Mutations in a minibinder against a Rieske domain-containing protein

The target was a Rieske domain-containing protein from Marinilabiliaceae.

Target sequence: MKRFVHPFAFILIIFALESCGDAVRDEFPKSRFIGYFNLNYPEYSKSVFTATRDMDGRRVGVNGLVIYNAGATYYAFDLMCPYEKEISCSVTVDIEEDPSIAECECCGSKFLIASPNGELIEGPARQSLHSYQTGVTQDNILVVSSN

Starting binder sequence: SQLEKIEERLKQLVEAMTDKENKLQTKHVVNLVKRIIILSKRPKKTGKLRQSIIMIIKDAIFYSEELIEVVTNEEQRQELISIVEELEIILAQQ

Co-folded model of the target and the binder:
């Protein structure tokens, strides 16, 4: 029975097609982490705060986190703009103007962080902010995880 | 609408307050109510949209109740209590 290049070339074509498919979009960069924030500390007891490291100095998120206190729970989102997907393009919050909104410094998209979904309100983005899981321990430690 | 009247009453509270932290937190509640109004006017009510509206109403109630605990002016406290009661009615209608 003859073996020829066609089966091997067919496999290579399949790999090339998969590479083209991956170029389409929308995958958010992955960051595996578990971050801890002592909510009794002044810097973590605000209605909203940002952090690139947890209370122990461990990196959190891709660009960092914005964390919103919704009372019964916390919402945590990556600071990376889901449209730009650049290390240099983070959202910021003007707490004196509106702590419920995060705005991308690069594209100007605005996202609702007072919602569990971090949904786009305004701007060129079509995606929501990338959200992370949260929980609060009996010792008042906020735990944020990439899952 | 009831929410637009609540927004205006909260704006008047912000103007009347002298404590800087209380003003900022009351302004936060104003912004939450404004957001509820905007989302409520969208023509399609998806499940995610309804969830967002419900959660923002609960958040507005939470921060208003926090204000009630710290505000020393009795007239302002009673106004916040009235607003919380109205927001709770609106929440129940969702």
């Amino acid at each position: 029975m003859k073996r020829f290049v066609h089966p091997f070339a067919f496999i290579l074509i399949i790999f090339a097609l998969e590479s083209c498919g991956d170029a389409v979009r929308d995958e958010f960069p992955k960051s595996r982490f578990i971050g801890y924030f002592n909510l009794n500390y002044p810097e973590y007891s605000k209605s909203v705060f940002t952090a690139t490291r947890d209370m122990d100095g461990r990196r959190v998120g891709v660009n960092g986190l914005v964390i919103y206190n919704a009372g019964a729970t916390y919402y945590a989102f990556d600071l990376m703009c889901p449209y730009e997907k650049e290390i240099s393009c983070s959202v910021t919050v003007d707490i004196e103007e509106d702590p419920s909104i995060a705005e991308c410094e690069c594209c100007g998209s605005k996202f609702l962080i007072a919602s569990p979904n971090g949904e786009l309100i305004e701007g060129p983005a079509r995606q929501s902010l990338h959200s992370y899981q949260t929980g609060v321990t009996q010792d008042n430690i906020l735990v944020v995880s990439s899952n | 609408s009831q929410l637009e009247k609540i927004e205006e009453r909260l704006k008047q509270l912000v103007e009347a307050m002298t404590d800087k932290e209380n003003k900022l937190q009351t302004k936060h509640v104003v912004n939450l109510v404004k957001r509820i109004i905007i989302l409520s006017k969208r023509p399609k009510k998806t499940g995610k949209l309804r969830q967002s509206i419900i959660m923002i109403i609960k958040d507005a109630i939470f921060y208003s109740e926090e204000l009630i605990e710290v505000v020393t002016n009795e007239e302002q406290r009673q106004e916040l209590i009235s607003i919380v009661e109205e927001l709770e009615i609106i929440l129940a209608q969702q």

All structures and binding effects described here were predicted by computation, not measured.

The first candidate carried Gln51Tyr in helix 3 of the binder, where the glutamine had rested against the target's Pro116. The predicted interface was much less stable than that of the starting design. The variant could not be placed reliably on the target, so there were no new contacts to read, but an aromatic ring may have been too bulky beside the proline. The starting design remained the current lead.

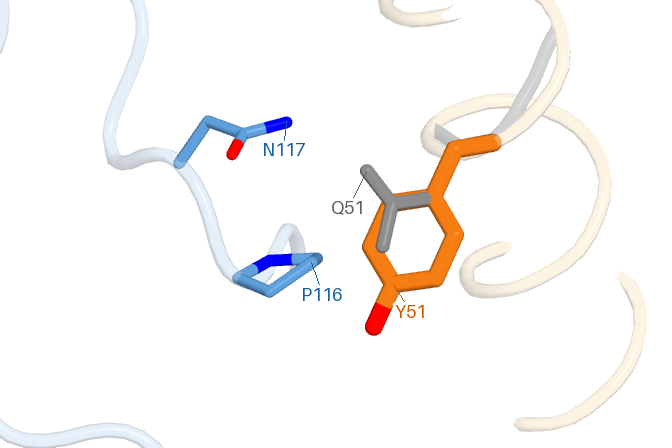
Gln51Tyr laid onto the earlier design's pose near target Pro116 and Asn117, with the old side chain in gray, the new one in orange and target residues in blue. The close-ups each come from a single predicted structure, whose polar contacts are dashed; only those that persist from model to model count as bonds in the text.

Ile56Val shortened a helix 3 residue that only grazed the target's Leu112 and Ala114. Against the current lead, it was predicted to win on binding, and it was carried forward. Valine brushed the same residues just as lightly, while binder Asp59 lost its hydrogen bond and packing with target Tyr68. The contacts did not explain the gain.

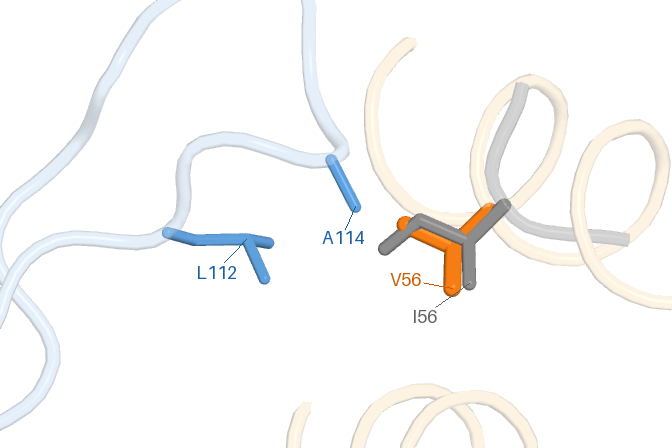
Ile56Val beside target Leu112 and Ala114.

Tyr63Thr replaced a helix 3 tyrosine that lay against target Ser47 and hydrogen-bonded to the backbone of target Asn69. Predicted binding was severely impaired, and the mutation was dropped. No dependable binding arrangement emerged. Threonine also has a hydroxyl, but it was probably too short to reach that backbone or cover the same surface as the ring.

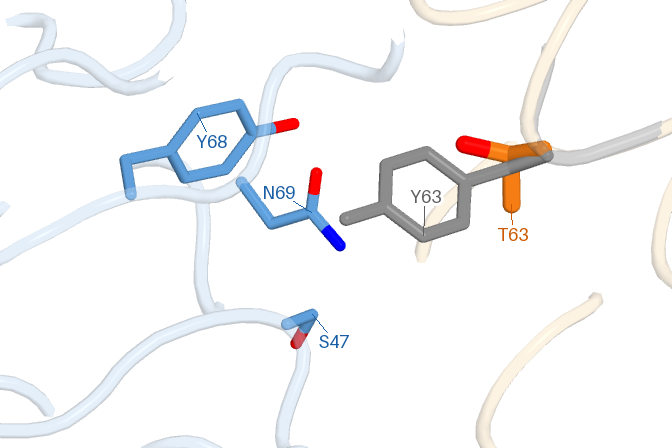
Tyr63Thr laid onto the earlier design's pose, with target Ser47, Tyr68 and Asn69.

In helix 2, Leu32Phe enlarged a side chain that made only glancing contact with the target's Tyr68, Ser100 and Ala114. Its computed effect on binding was strongly detrimental, so leucine stayed. The binder's position on the target became uncertain. Light contact need not mean spare room, and a rigid ring may not have fitted here.

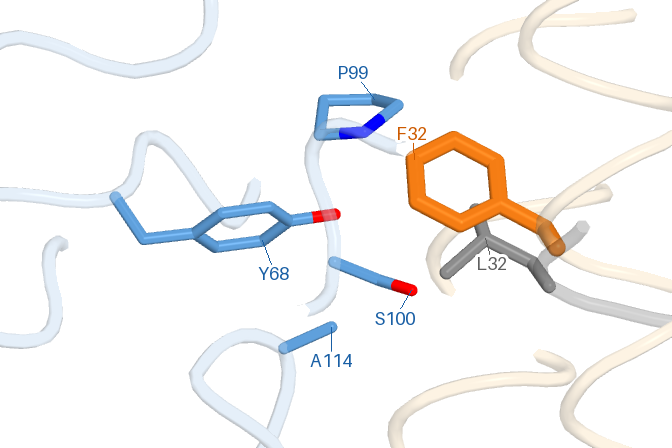
Leu32Phe among target Tyr68, Pro99, Ser100 and Ala114.

Lys27Asn changed a helix 2 lysine that lay along target Glu97 and formed a salt bridge with it. The expected result was a large loss of binding, and the current lead was kept. The complex could not be modelled with confidence. A short, neutral amide presumably could not replace the reach and positive charge of lysine at this acidic loop.

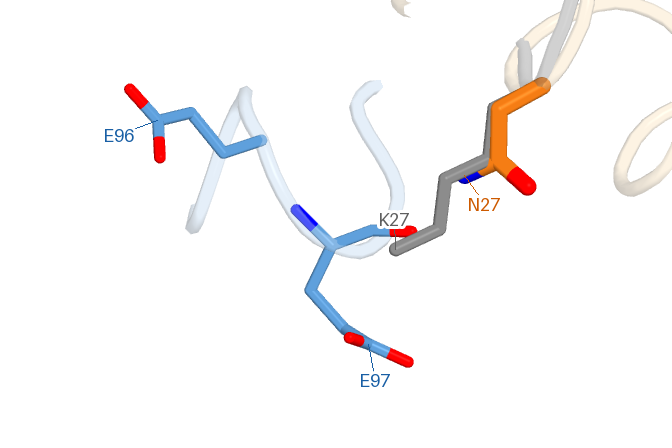
Lys27Asn laid onto the earlier design's pose, facing target Glu96 and Glu97.

Asp59Gln altered a helix 3 aspartate that, in the current lead, touched target Ala70. This candidate was predicted to bind the target better and became the current lead, with Val56 retained. Glutamine hydrogen-bonded to the target's Tyr68 and Tyr75 and to the backbone of its Ala114, and it nestled against Tyr68, Ala70 and Ala114. Meanwhile, binder Arg35 lost a salt bridge to target Asp98 and contact with target Ile101. The longer amide, able both to donate and to accept hydrogen bonds, probably suited this spot, and shedding a negative charge may have helped against an acidic target surface.

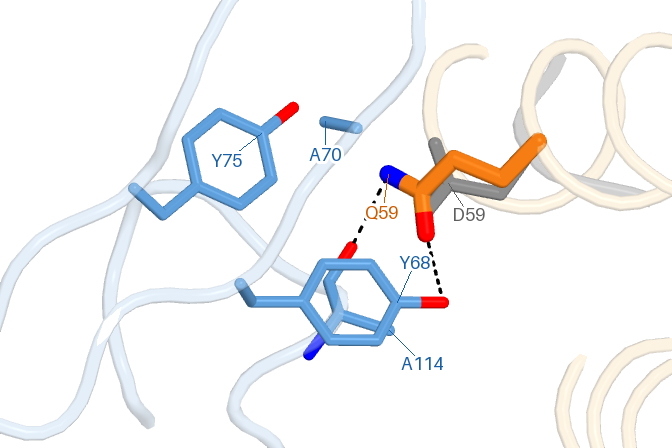
Asp59Gln with target Tyr68, Ala70, Tyr75 and Ala114.

Ser64Thr added a methyl group to a helix 3 residue that had no lasting contact with the target. The modelled interface was about as stable as before, and the mutation was not adopted. Threonine did not engage the target either, which likely explained the tie.

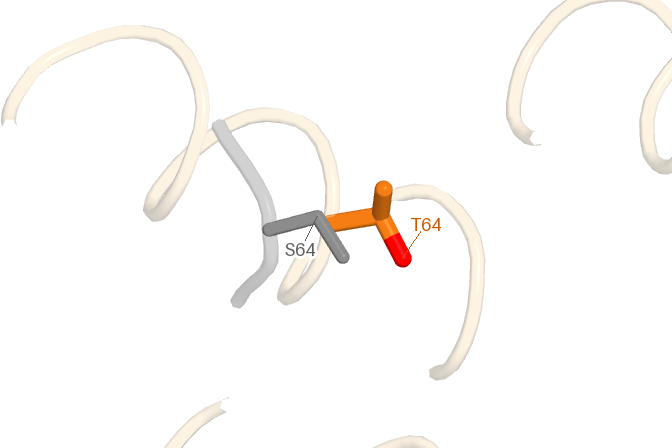
Ser64Thr, with no target residue near enough to be drawn.

Asn31Arg replaced a helix 2 asparagine that hydrogen-bonded to the backbone of target Glu97 and leaned on target Asp98. It roughly tied with the current lead on predicted binding, so asparagine stayed. Arginine preserved those contacts and added a salt bridge to Glu97, and binder Gln51 gained a hydrogen bond to target Asn117. However, binder Lys27 no longer packed against Glu97, so the two basic side chains may have been competing for one partner.

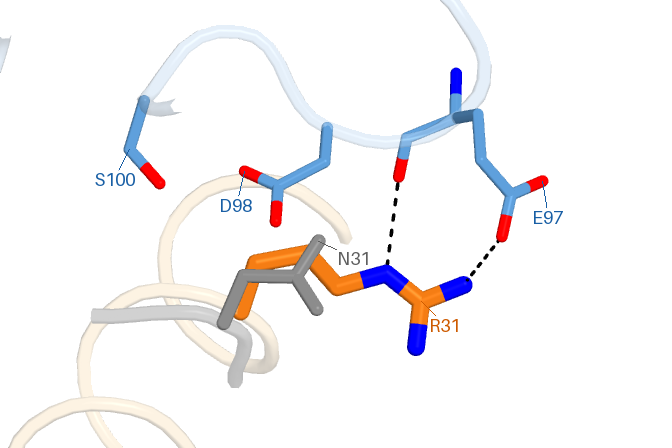
Asn31Arg near target Glu97, Asp98 and Ser100.

Phe62Ile exchanged the helix 3 ring that covered target Gly71 for a branched side chain. Computed binding was impaired, and the candidate was set aside. Isoleucine still touched Gly71. Binder Arg35 recovered its contacts with target Asp98 and Ile101, and binder Arg42 hydrogen-bonded to the backbone of target Leu120, while binder Gln59 stopped packing against target Tyr68. Glycine leaves the backbone exposed, and a flat ring probably covered it better.

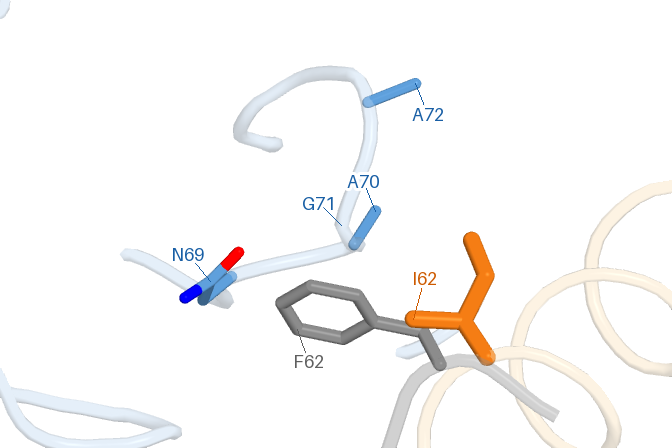
Phe62Ile beside target Asn69, Ala70, Gly71 and Ala72.

Lys27Gly removed the helix 2 lysine side chain, at a position that by then hydrogen-bonded to the backbone of target Glu96 as well as packing and pairing with target Glu97. The predicted effect on binding was detrimental, and lysine was retained. Glycine made no persistent contact, although binder Gln51 picked up a hydrogen bond to target Asn117. As with asparagine, the missing salt bridge was a likely cause, and glycine may also have loosened the helix.

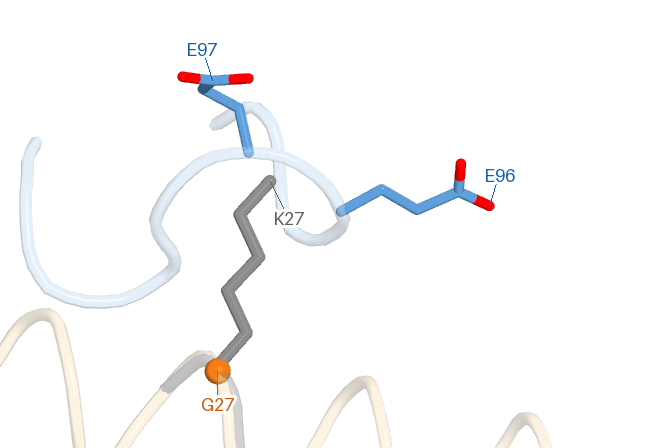
Lys27Gly opposite target Glu96 and Glu97.

Asn31His put an imidazole in place of the helix 2 amide that met the target's Glu97 backbone and Asp98. The expected result was essentially no change in binding, and the current lead stood. Histidine kept the old contacts and added a hydrogen bond to Asp98, which also formed a salt bridge with binder Arg35. Asparagine, arginine and histidine all held the backbone hydrogen bond, and further polar contacts may have done little more than repay the cost of displacing water.

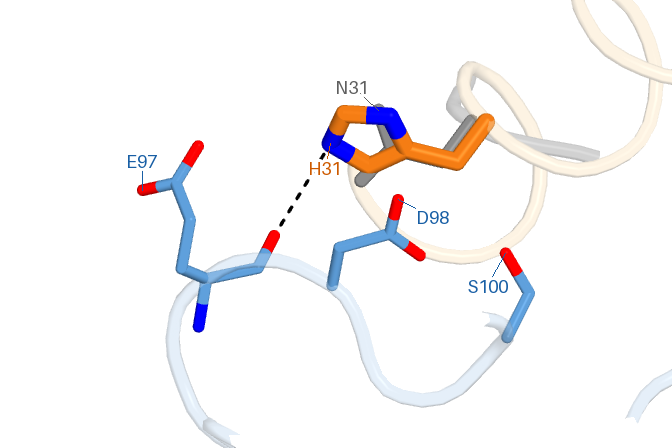
Asn31His near target Glu97, Asp98 and Ser100.

Arg35Tyr changed a helix 2 arginine that sat against target Leu112. The variant was predicted to bind better and took over as the current lead. Tyrosine hydrogen-bonded to target Asp98 and packed against it and the target's Ile101, Leu112 and Ile121. A ring tipped with a hydroxyl plausibly suited this hydrophobic patch and its acidic edge better than arginine had. Elsewhere, binder Arg42 bonded to the backbone of target Leu120, and binder Val56 and Tyr63 settled against target Ser115 and Tyr68, respectively. Binder Gln59 gave up its packing against target Tyr68 and its contacts with target Ala114.

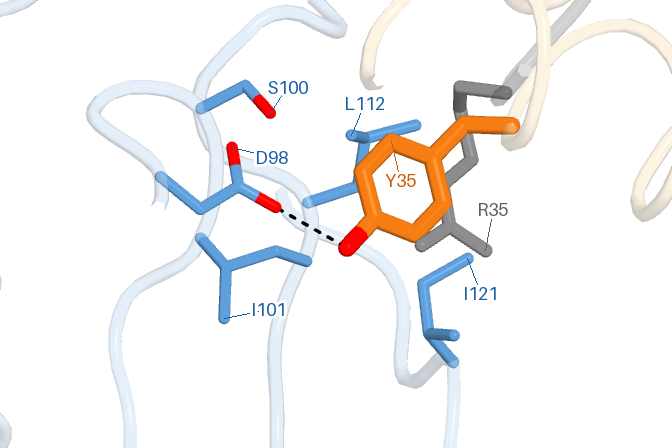
Arg35Tyr with target Asp98, Ser100, Ile101, Leu112 and Ile121.

Arg42Lys swapped one basic residue for another in a binder loop, where arginine hydrogen-bonded to the backbone of target Leu120. The interface was predicted to be about as stable as before, so arginine remained. Lysine had no consistent contact with the target, suggesting that the hydrogen bond contributed little.

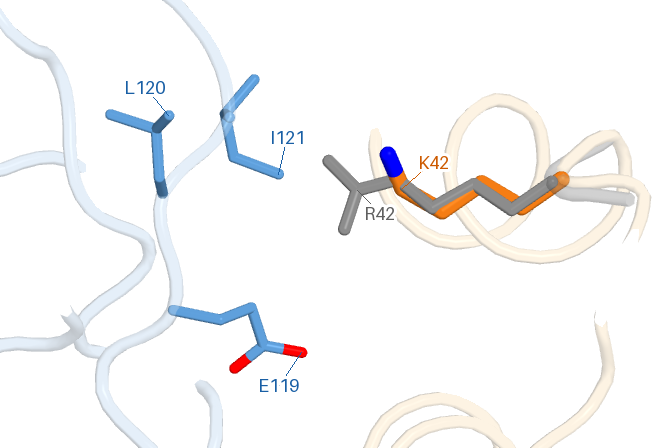
Arg42Lys near target Glu119, Leu120 and Ile121.

Leu32Lys introduced a charge where the helix 2 leucine skimmed the target's Tyr68, Ser100 and Ala114. In predicted binding it came out about level with the current lead and was not carried forward. Lysine hydrogen-bonded to Tyr68 and Ser100, while binder His28 traded its hydrogen bond to Tyr68 for one to the backbone of target Glu96. Binder Tyr35 and Ile38 gained packing against target Ser100 and Ile121, respectively, but binder Leu24 and Lys27 lost theirs against target Glu96 and Glu97. The flexible chain apparently fitted where phenylalanine had not, with gains and losses perhaps cancelling.

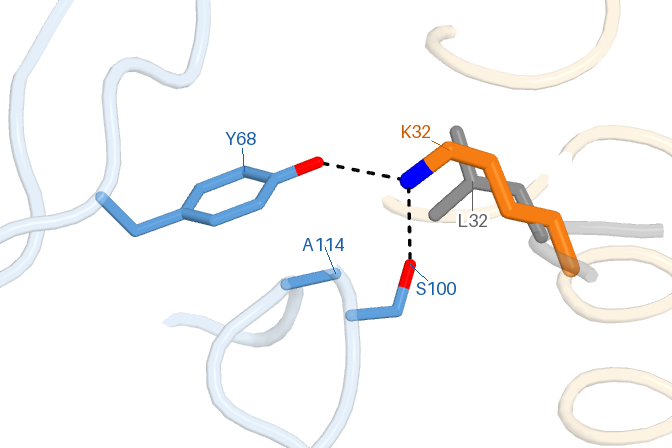
Leu32Lys among target Tyr68, Ser100 and Ala114.

Leu24Ile moved the branch point of a helix 2 side chain that rested on target Glu96. Modelled binding was practically unchanged, and leucine was kept. Isoleucine made the same contact, so the exact shape probably mattered little.

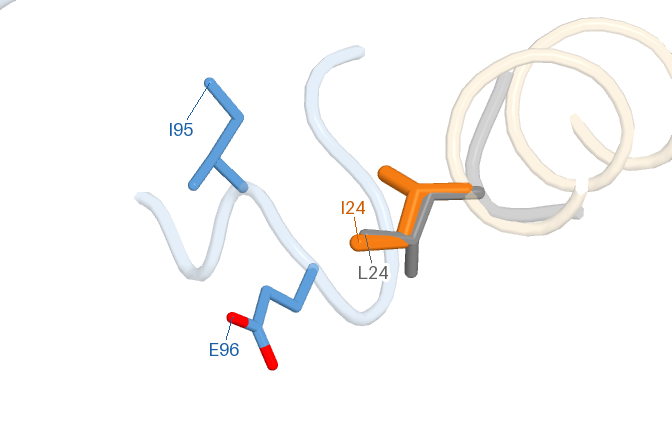
Leu24Ile beside target Ile95 and Glu96.

The best design overall combined Ile56Val, Asp59Gln and Arg35Tyr. It was predicted to bind far better than the starting design, and its interface was modelled with confidence.

Final binder sequence: SQLEKIEERLKQLVEAMTDKENKLQTKHVVNLVKYIIILSKRPKKTGKLRQSIIMVIKQAIFYSEELIEVVTNEEQRQELISIVEELEIILAQQ

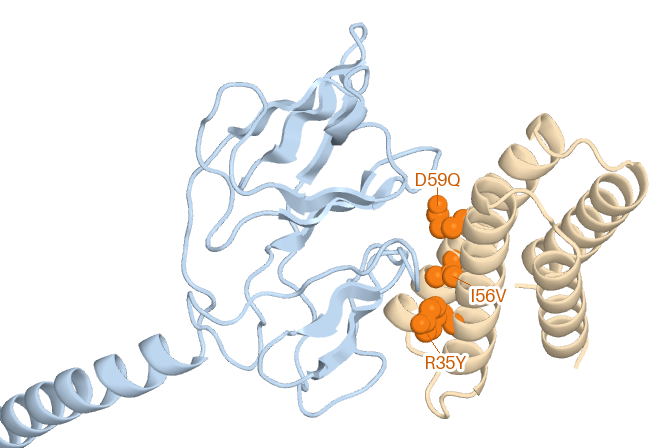
The whole final complex, with the target in pale blue, the binder in pale orange and the side chains changed by Arg35Tyr, Ile56Val and Asp59Gln as orange spheres.

Taken together, the predictions favored a binder that met this loop-rich site with helices 2 and 3. On helix 2, they favored a long, positive side chain at position 27 for target Glu97, and tyrosine at 35 for the target's Ile101, Leu112 and Ile121 patch and nearby Asp98. On helix 3, they favored glutamine at 51 beside target Pro116, valine over isoleucine at 56, and aromatic rings at 62 and 63 against the target's Gly71 and its Ser47, Tyr68 and Asn69. Neutral glutamine was preferred to aspartate at 59, although in the final model it retained only its contact with target Ala70. Binder His28, Lys48, Ser52 and Met55 also sat in the interface but were never varied.

The predictions disfavored bulky rings at binder positions 32 and 51, short neutral residues at 27, and loss of the rings at 62 and 63. They were largely indifferent to conservative swaps at 24, 42 and 64, and to extra polar contacts from 31 and 32.